A minibinder for tilapia prolactin-2

The site on prolactin-2 of Oreochromis mossambicus mixes two kinds of chemistry. Its helices present arginine, lysine and histidine among small polar groups, while neighboring loops carry hydrophobic and acidic side chains. A binder must fit both, and repay the cost of stripping water from any polar group it covers.

The target sequence is VPINDLIYRASQQSDKLHALSSMLTQELGSEAFPIDRVLACHTSSLQTPTDKEQALQVSESDLLSLARSLLQAWSDPLEVLSSSTNVLPYSAQSTLSKTIQKMQEHSKDLKDGLDILSSKMGPAAQTITSLPFIETNEIGQDKITKLLSCFRRDSHKIDSFLKVLRCRAANMQPQVC

The starting binder, a helical protein of 63 residues, is MTDEEYLAEALDNFGLDPDNDAEVREQVRRFRAGKITVDEAILSLLDEEEAEAYLRRRRERRQ

A model of the two together, with the target as the first chain:
């Protein structure tokens, strides 16, 4: 499968993943928060571009490595979220459980697709930064809300990086993006 | 530059798309309803590093 087709498919998957995460955080955490709400995400130690201009200055391999690192960092927390929906309001538990399962499926499919893509792009793209998640299997509502906000943050970053990759793959002049 | 134009520029700079992001749609709605400022709408959508970049650019434009 050509590299550009893999990038296109990955960008479609990251878009779906981010849309699900945004819908879920909007449903549960409806208050607007100051910028400090996402300070303590387990992924915050990973240095990432802060806007489109910075992302365009990062190599394609490094953007892919960042996206893969973020996806890998969310495998365990999504499983914890999936097993913790019973602490949420009963009326929301079925919908939230189904949405979290979809996010797990899309995250796994996207990670598998990016792993294939990285194998075609060389060692720099294959590098993954370890961002360990250290929590018990049982978490309360406040931690769930924080994790969902952090996941929305990171799914947005992943989607943004893949949109940059897709744009650069479609254009010989990266500054067009 | 109007606040509406500034909002559109900031959304593009940070890859924030109201068509794909319910949280972005809500903050844009609140801004257009006069409930929050353009700065409050954007800052509610950014992490700490992004917010620092935004505020730096905001200060530079005011000078």
């Amino acid at each position: 499968v050509p590299i550009n087709d893999l990038i296109y498919r990955a960008s479609q998957q990251s878009d779906k993943l981010h849309a699900l995460s945004s819908m879920l955080t909007q449903e549960l955490g409806s208050e607007a928060f100051p910028i400090d709400r996402v300070l303590a995400c387990h992924t915050s130690s990973l240095q990432t571009p802060t806007d489109k201009e910075q992302a365009l200055q990062v190599s394609e391999s490094d953007l892919l490595s960042l996206a893969r690192s973020l996806l890998q960092a969310w495998s365990d927390p999504l499983e914890v979220l999936s097993s913790s929906t019973n602490v949420l309001p009963y009326s929301a538990q079925s919908t939230l459980s189904k949405t979290i399962q979809k996010m797990q499926e899309h995250s796994k499919d996207l990670k598998d697709g990016l792993d294939i893509l990285s194998s075609k792009m060389g060692p720099a793209a294959q590098t993954i930064t370890s961002l360990p998640f250290i929590e018990t299997n049982e978490i309360g509502q406040d931690k769930i809300t924080k994790l969902l906000s952090c996941f929305r943050r990171d799914s947005h970053k992943i989607d943004s990086f893949l949109k940059v990759l897709r744009c650069r793959a479609a254009n010989m002049q990266p500054q067009v993006c | 530059m109007t606040d509406e134009e500034y909002l559109a520029e900031a959304l593009d700079n940070f890859g924030l798309d109201p068509d794909n992001d319910a949280e972005v749609r809500e903050q844009v709605r609140r801004f257009r309803a006069g409930k929050i400022t353009v700065d409050e709408a954007i800052l509610s959508l950014l992490d700490e590093e992004e917010a620092e970049a935004y505020l730096r650019r905001r200060r530079e434009r005011r000078q």

All structures here, and all verdicts on whether binding rises, falls or holds, are computed rather than measured. Each candidate is made from the current lead, initially the starting binder.

The first candidate is D21Q+D47E, in two binder loops. Asp21 hydrogen-bonds to target His18 and Ser22 and forms a salt bridge with Arg152, while binder Asp47 pairs with target Arg153 and Lys157. The change is predicted to weaken binding greatly, and no reliable pose emerges. Both side chains lengthen and one loses its charge, which may spoil closely spaced polar contacts.

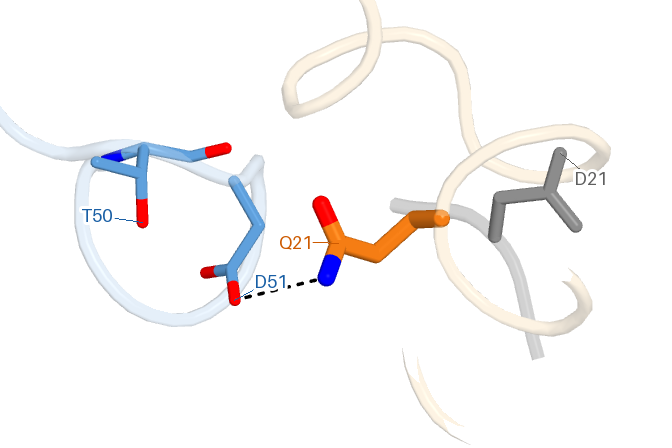
D21Q with the old binder laid onto the new pose, showing the old side chain in gray, the new in orange, and target Thr50 and Asp51 in blue. Only one of the repeated predictions is pictured each time, with dashes for its possible hydrogen bonds; some don't hold up in repeat predictions, and the text doesn't count them.

D21Y+E23I replaces both binder acids that pair with target Arg152; Glu23 also hydrogen-bonds through its backbone to target Ser22. The calculation strongly disfavors this candidate and cannot place it with confidence. Leaving the arginine without either partner is a plausible cause.

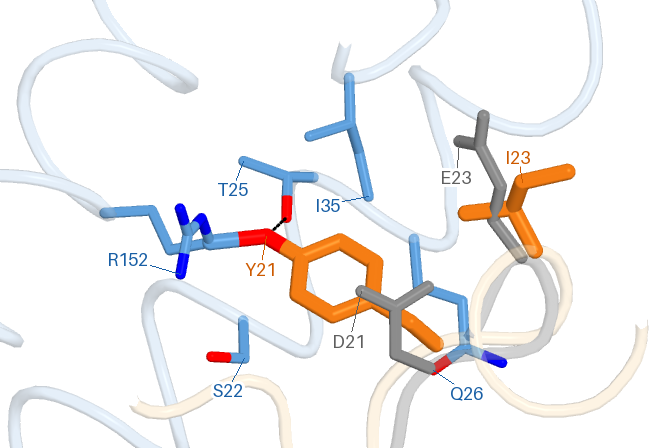
D21Y+E23I near target Ser22, Thr25, Gln26, Ile35 and Arg152, with the old binder overlaid on the new pose.

D21N+E23H gives the same two partners of target Arg152 polar replacements. The predicted effect is strongly negative, and the pose is uncertain. Asparagine nearly matches aspartate in shape, so polarity without charge seems insufficient here, although the histidine could also be responsible.

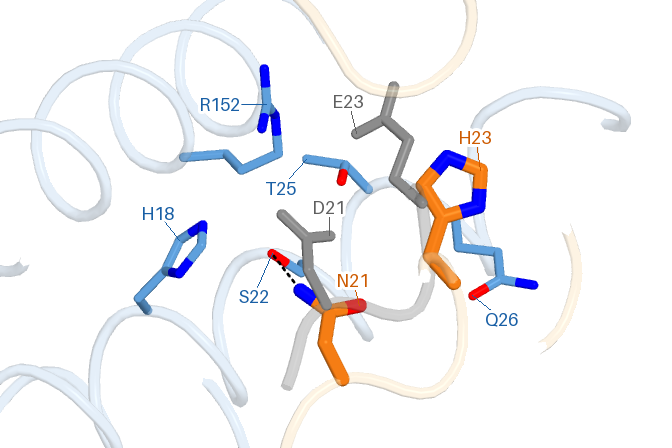
D21N+E23H beside target His18, Ser22, Thr25, Gln26 and Arg152.

In the binder's fourth helix, E50Y+A51F replaces Glu50, which lies against target Thr50 and pairs with Lys157, and Ala51, which has no steady contact. Binding is predicted to be severely impaired. No dependable pose shows why, though two adjacent rings may be hard to accommodate.

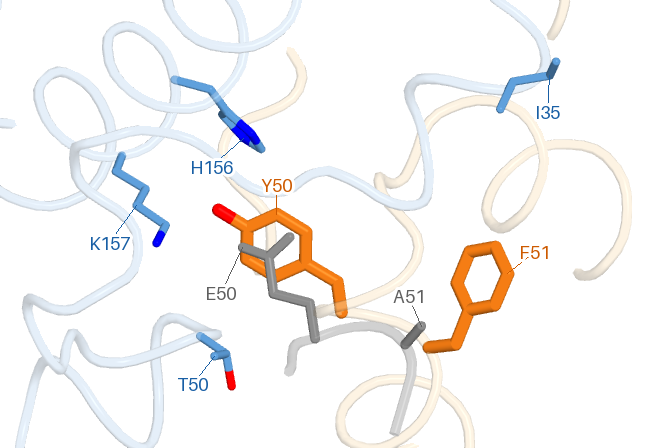
E50Y+A51F with target Ile35, Thr50, His156 and Lys157.

L43V+E49Y alters two peripheral binder residues: Leu43 grazes target Ile35, and Glu49 grazes target Gln47, Thr48 and Thr50. The pair is heavily disfavored by the calculation, leaving the binding mode unresolved. Such faint contacts do not explain so large a loss.

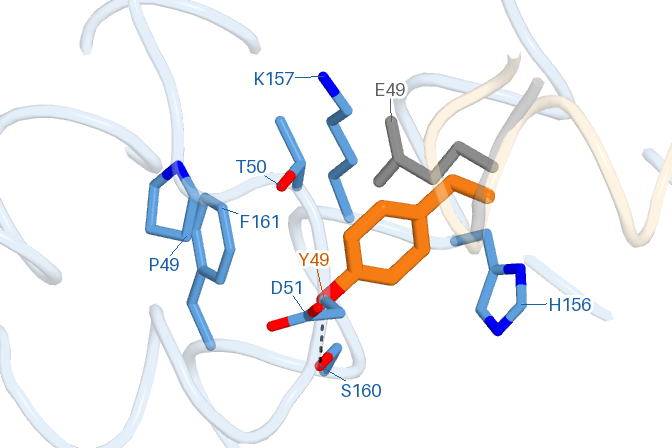
E49Y near target Pro49, Thr50, His156 and Lys157, with the old binder overlaid on the new pose.

In N13D+N20Q, binder Asn13 starts with a backbone-to-backbone hydrogen bond to target Lys52, and binder Asn20 with a hydrogen bond to target Asp15. Predicted binding is essentially unchanged. Asp13 keeps the backbone bond, while Gln20 only brushes target Asp15 and His18. The binder shifts, gaining contacts with target Ser30 and losing some with His156 and Ser22, changes that may offset each other. Neither substitution is kept.

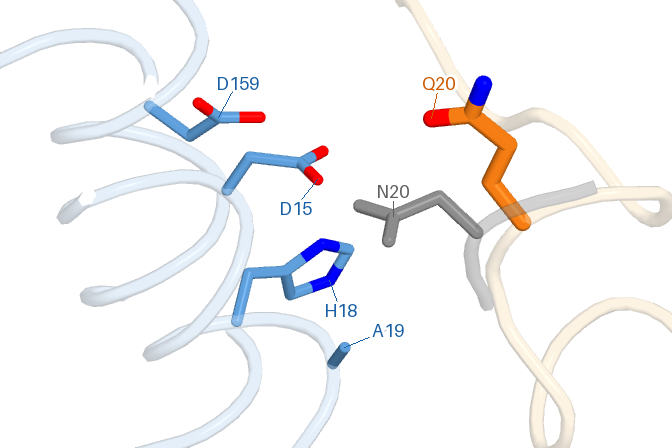
N20Q among target Asp15, His18, Ala19 and Asp159.

N20K+E49Y replaces the binder's hydrogen-bond partner for target Asp15 and the glutamate that skims the target loop around Thr48. It is predicted to weaken binding. Lysine could in principle pair with Asp15, but there is no trustworthy pose to show this or to assign the loss.

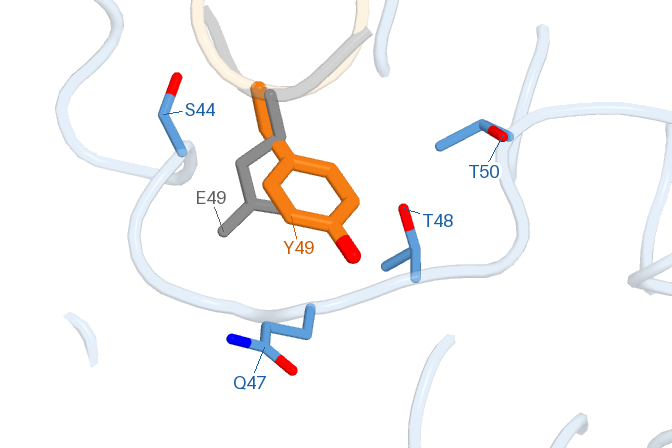
E49Y near target Ser44, Gln47, Thr48 and Thr50, with the old binder overlaid on the new pose.

G15T+D21E changes binder Gly15, whose backbone bonds to target His156, and lengthens the acid that engages target His18, Ser22 and Arg152. The predicted effect is sharply negative, with no settled pose. Charge alone may not suffice at position 21, or the loop may need glycine's conformational freedom.

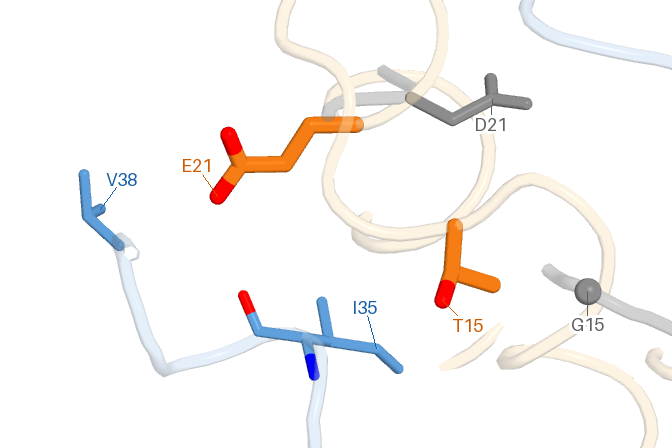
G15T+D21E near target Ile35 and Val38, with the old binder overlaid on the new pose.

N13K+D47E alters binder Asn13, backbone-bonded to target Lys52, and binder Asp47, paired with target Arg153 and Lys157. It is predicted to impair binding greatly and yields no credible complex. D47E has now appeared in two large losses, which suggests that the shorter acid fits better, though it is never tested alone.

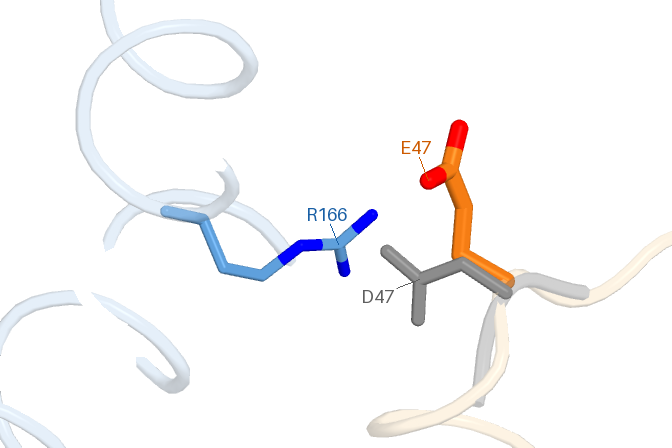
D47E near target Arg166, with the old binder overlaid on the new pose.

F14Y+R30A adds a hydroxyl to binder Phe14, which rests on target Thr50 and Asp51 and bonds through its backbone to His156. It also trims binder Arg30, which has no lasting contact. The calculation disfavors the pair and leaves its placement doubtful. The hydroxyl may be costly to bury, or the arginine may matter within the binder.

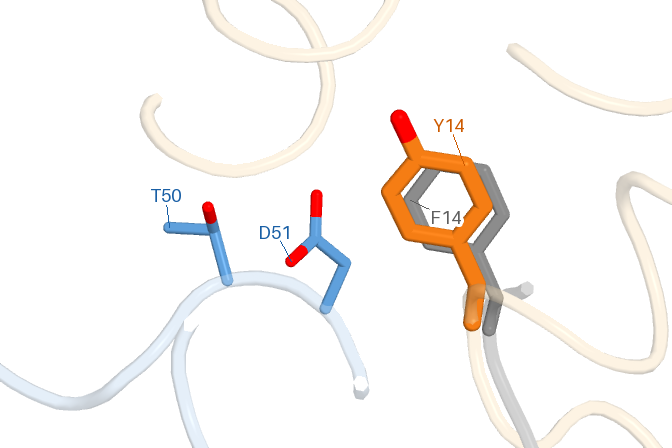
F14Y beside target Thr50 and Asp51.

E23F+E40Q replaces binder Glu23, salt-bridged to target Arg152, and binder Glu40, which has no regular partner on the target. This candidate is predicted to strengthen binding greatly and becomes the current lead. Phe23 keeps the backbone bond to target Ser22 and lies against Thr25, Phe33 and Arg152, while Gln40 meets target Ile35. The pose shifts, bringing binder Glu26 and Arg30 onto target Ser30 but giving up hydrogen bonds to target Asp15 and His156 and the salt bridge to Arg153. The ring probably buries more nonpolar surface while binder Asp21 still satisfies Arg152, a partner absent from both earlier candidates altered at position 23. The two substitutions' contributions cannot be separated.

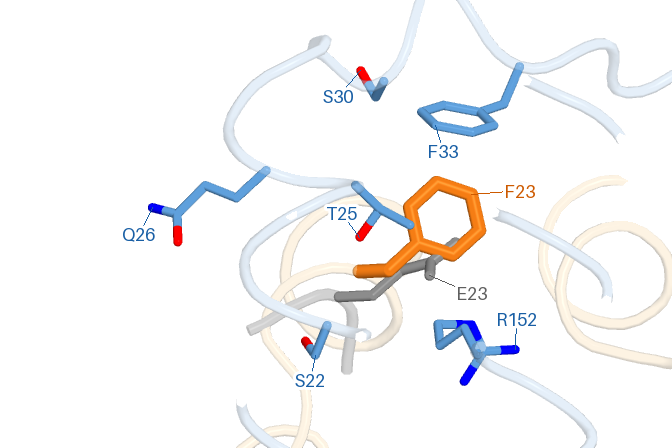
E23F among target Ser22, Thr25, Gln26, Ser30, Phe33 and Arg152.

L16S+R30T shortens two side chains of this new lead: Leu16, which leans on target His156, and Arg30, which touches target Ser30. The predicted effect is negative. Ser16 scarcely reaches the histidine and Thr30 makes no steady contact. Binder Glu26 loses Ser30, and Phe23 trades target Phe33 for Gln26. Reduced packing seems to outweigh a restored salt bridge to target Arg153.

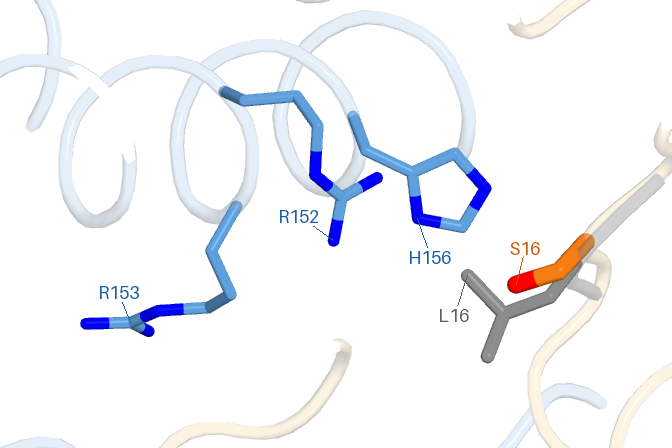
L16S with target Arg152, Arg153 and His156.

N13R+E26F replaces binder Asn13, with its backbone bond to target Lys52, and binder Glu26, hydrogen-bonded to target Ser30. It is predicted to improve binding, and both substitutions are carried forward. Arg13 retains the backbone bond and lies along target Asp51, while Phe26 and Phe23 both meet target Gln26. Contacts with target Phe33 and Ser30 are lost, as is the salt bridge from binder Arg57 to Asp51. A positive side chain beside that acid, a second ring covering the glutamine, or both could account for the gain.

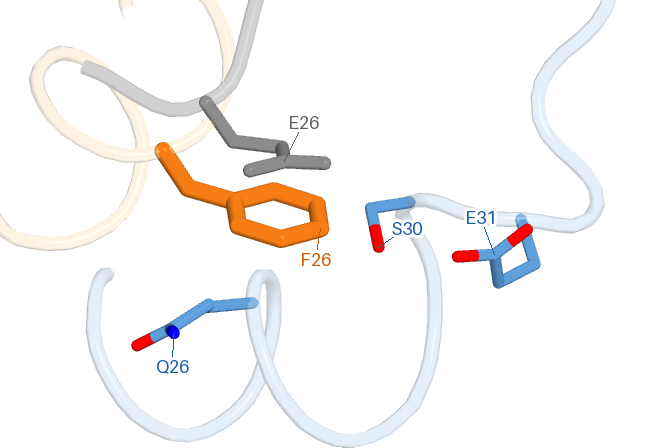
E26F beside target Gln26, Ser30 and Glu31.

I42V+E50Q trims binder Ile42, which has no steady target contact, and neutralizes binder Glu50, which in the current lead rests on target Thr50 without its original salt bridge. The calculation favors this candidate, which becomes the current lead. Val42 stays out of contact, while Gln50 keeps the packing and adds a hydrogen bond to the backbone of Thr50. An amide can donate a hydrogen bond where a carboxylate cannot, a likely advantage, though Val42 may contribute through the fold.

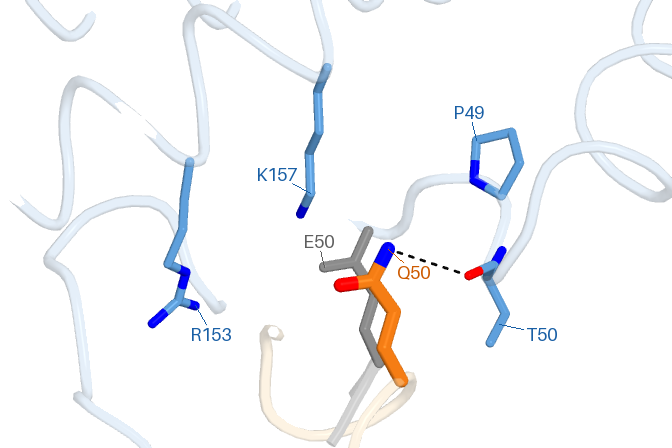
E50Q with target Pro49, Thr50, Arg153 and Lys157.

The best design overall carries N13R+E23F+E26F+E40Q+I42V+E50Q and is predicted to bind far more strongly than the starting binder, with a confidently modelled interface.

Its sequence is MTDEEYLAEALDRFGLDPDNDAFVRFQVRRFRAGKITVDQAVLSLLDEEQAEAYLRRRRERRQ

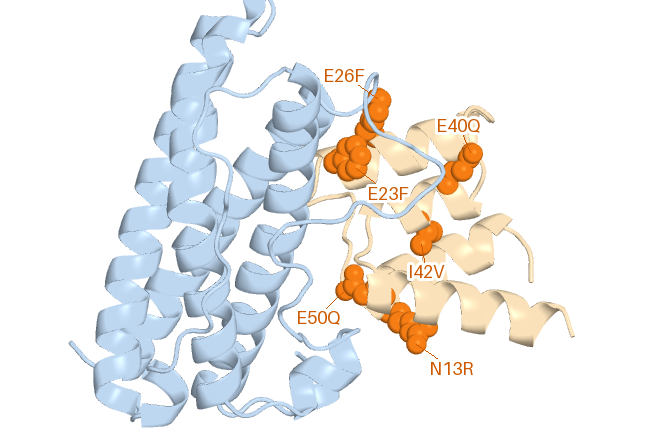
The final complex, with the target pale blue, the binder pale orange and the side chains that differ from the start as orange spheres.

For this target, the predictions favor short acids facing the basic helix: binder Asp21 for target Arg152, along with nearby His18 and Ser22, and binder Asp47 for target Lys157. They favor aromatic rings at binder positions 23 and 26, over target Thr25, Gln26 and Ser30, and retention of Phe14 against target Thr50 and Asp51 and of Gly15 and Leu16 at target His156. Arginine at binder position 13 pairs with Asp51, and binder Asp12 with target Lys52, while neutral amides at positions 40 and 50 suit target Ile35 and Thr50. They disfavor replacing Asp21, lengthening Asp47, shrinking Leu16 and placing rings at binder positions 49 to 51. Because every substitution came with a partner, each preference for a single position remains an inference.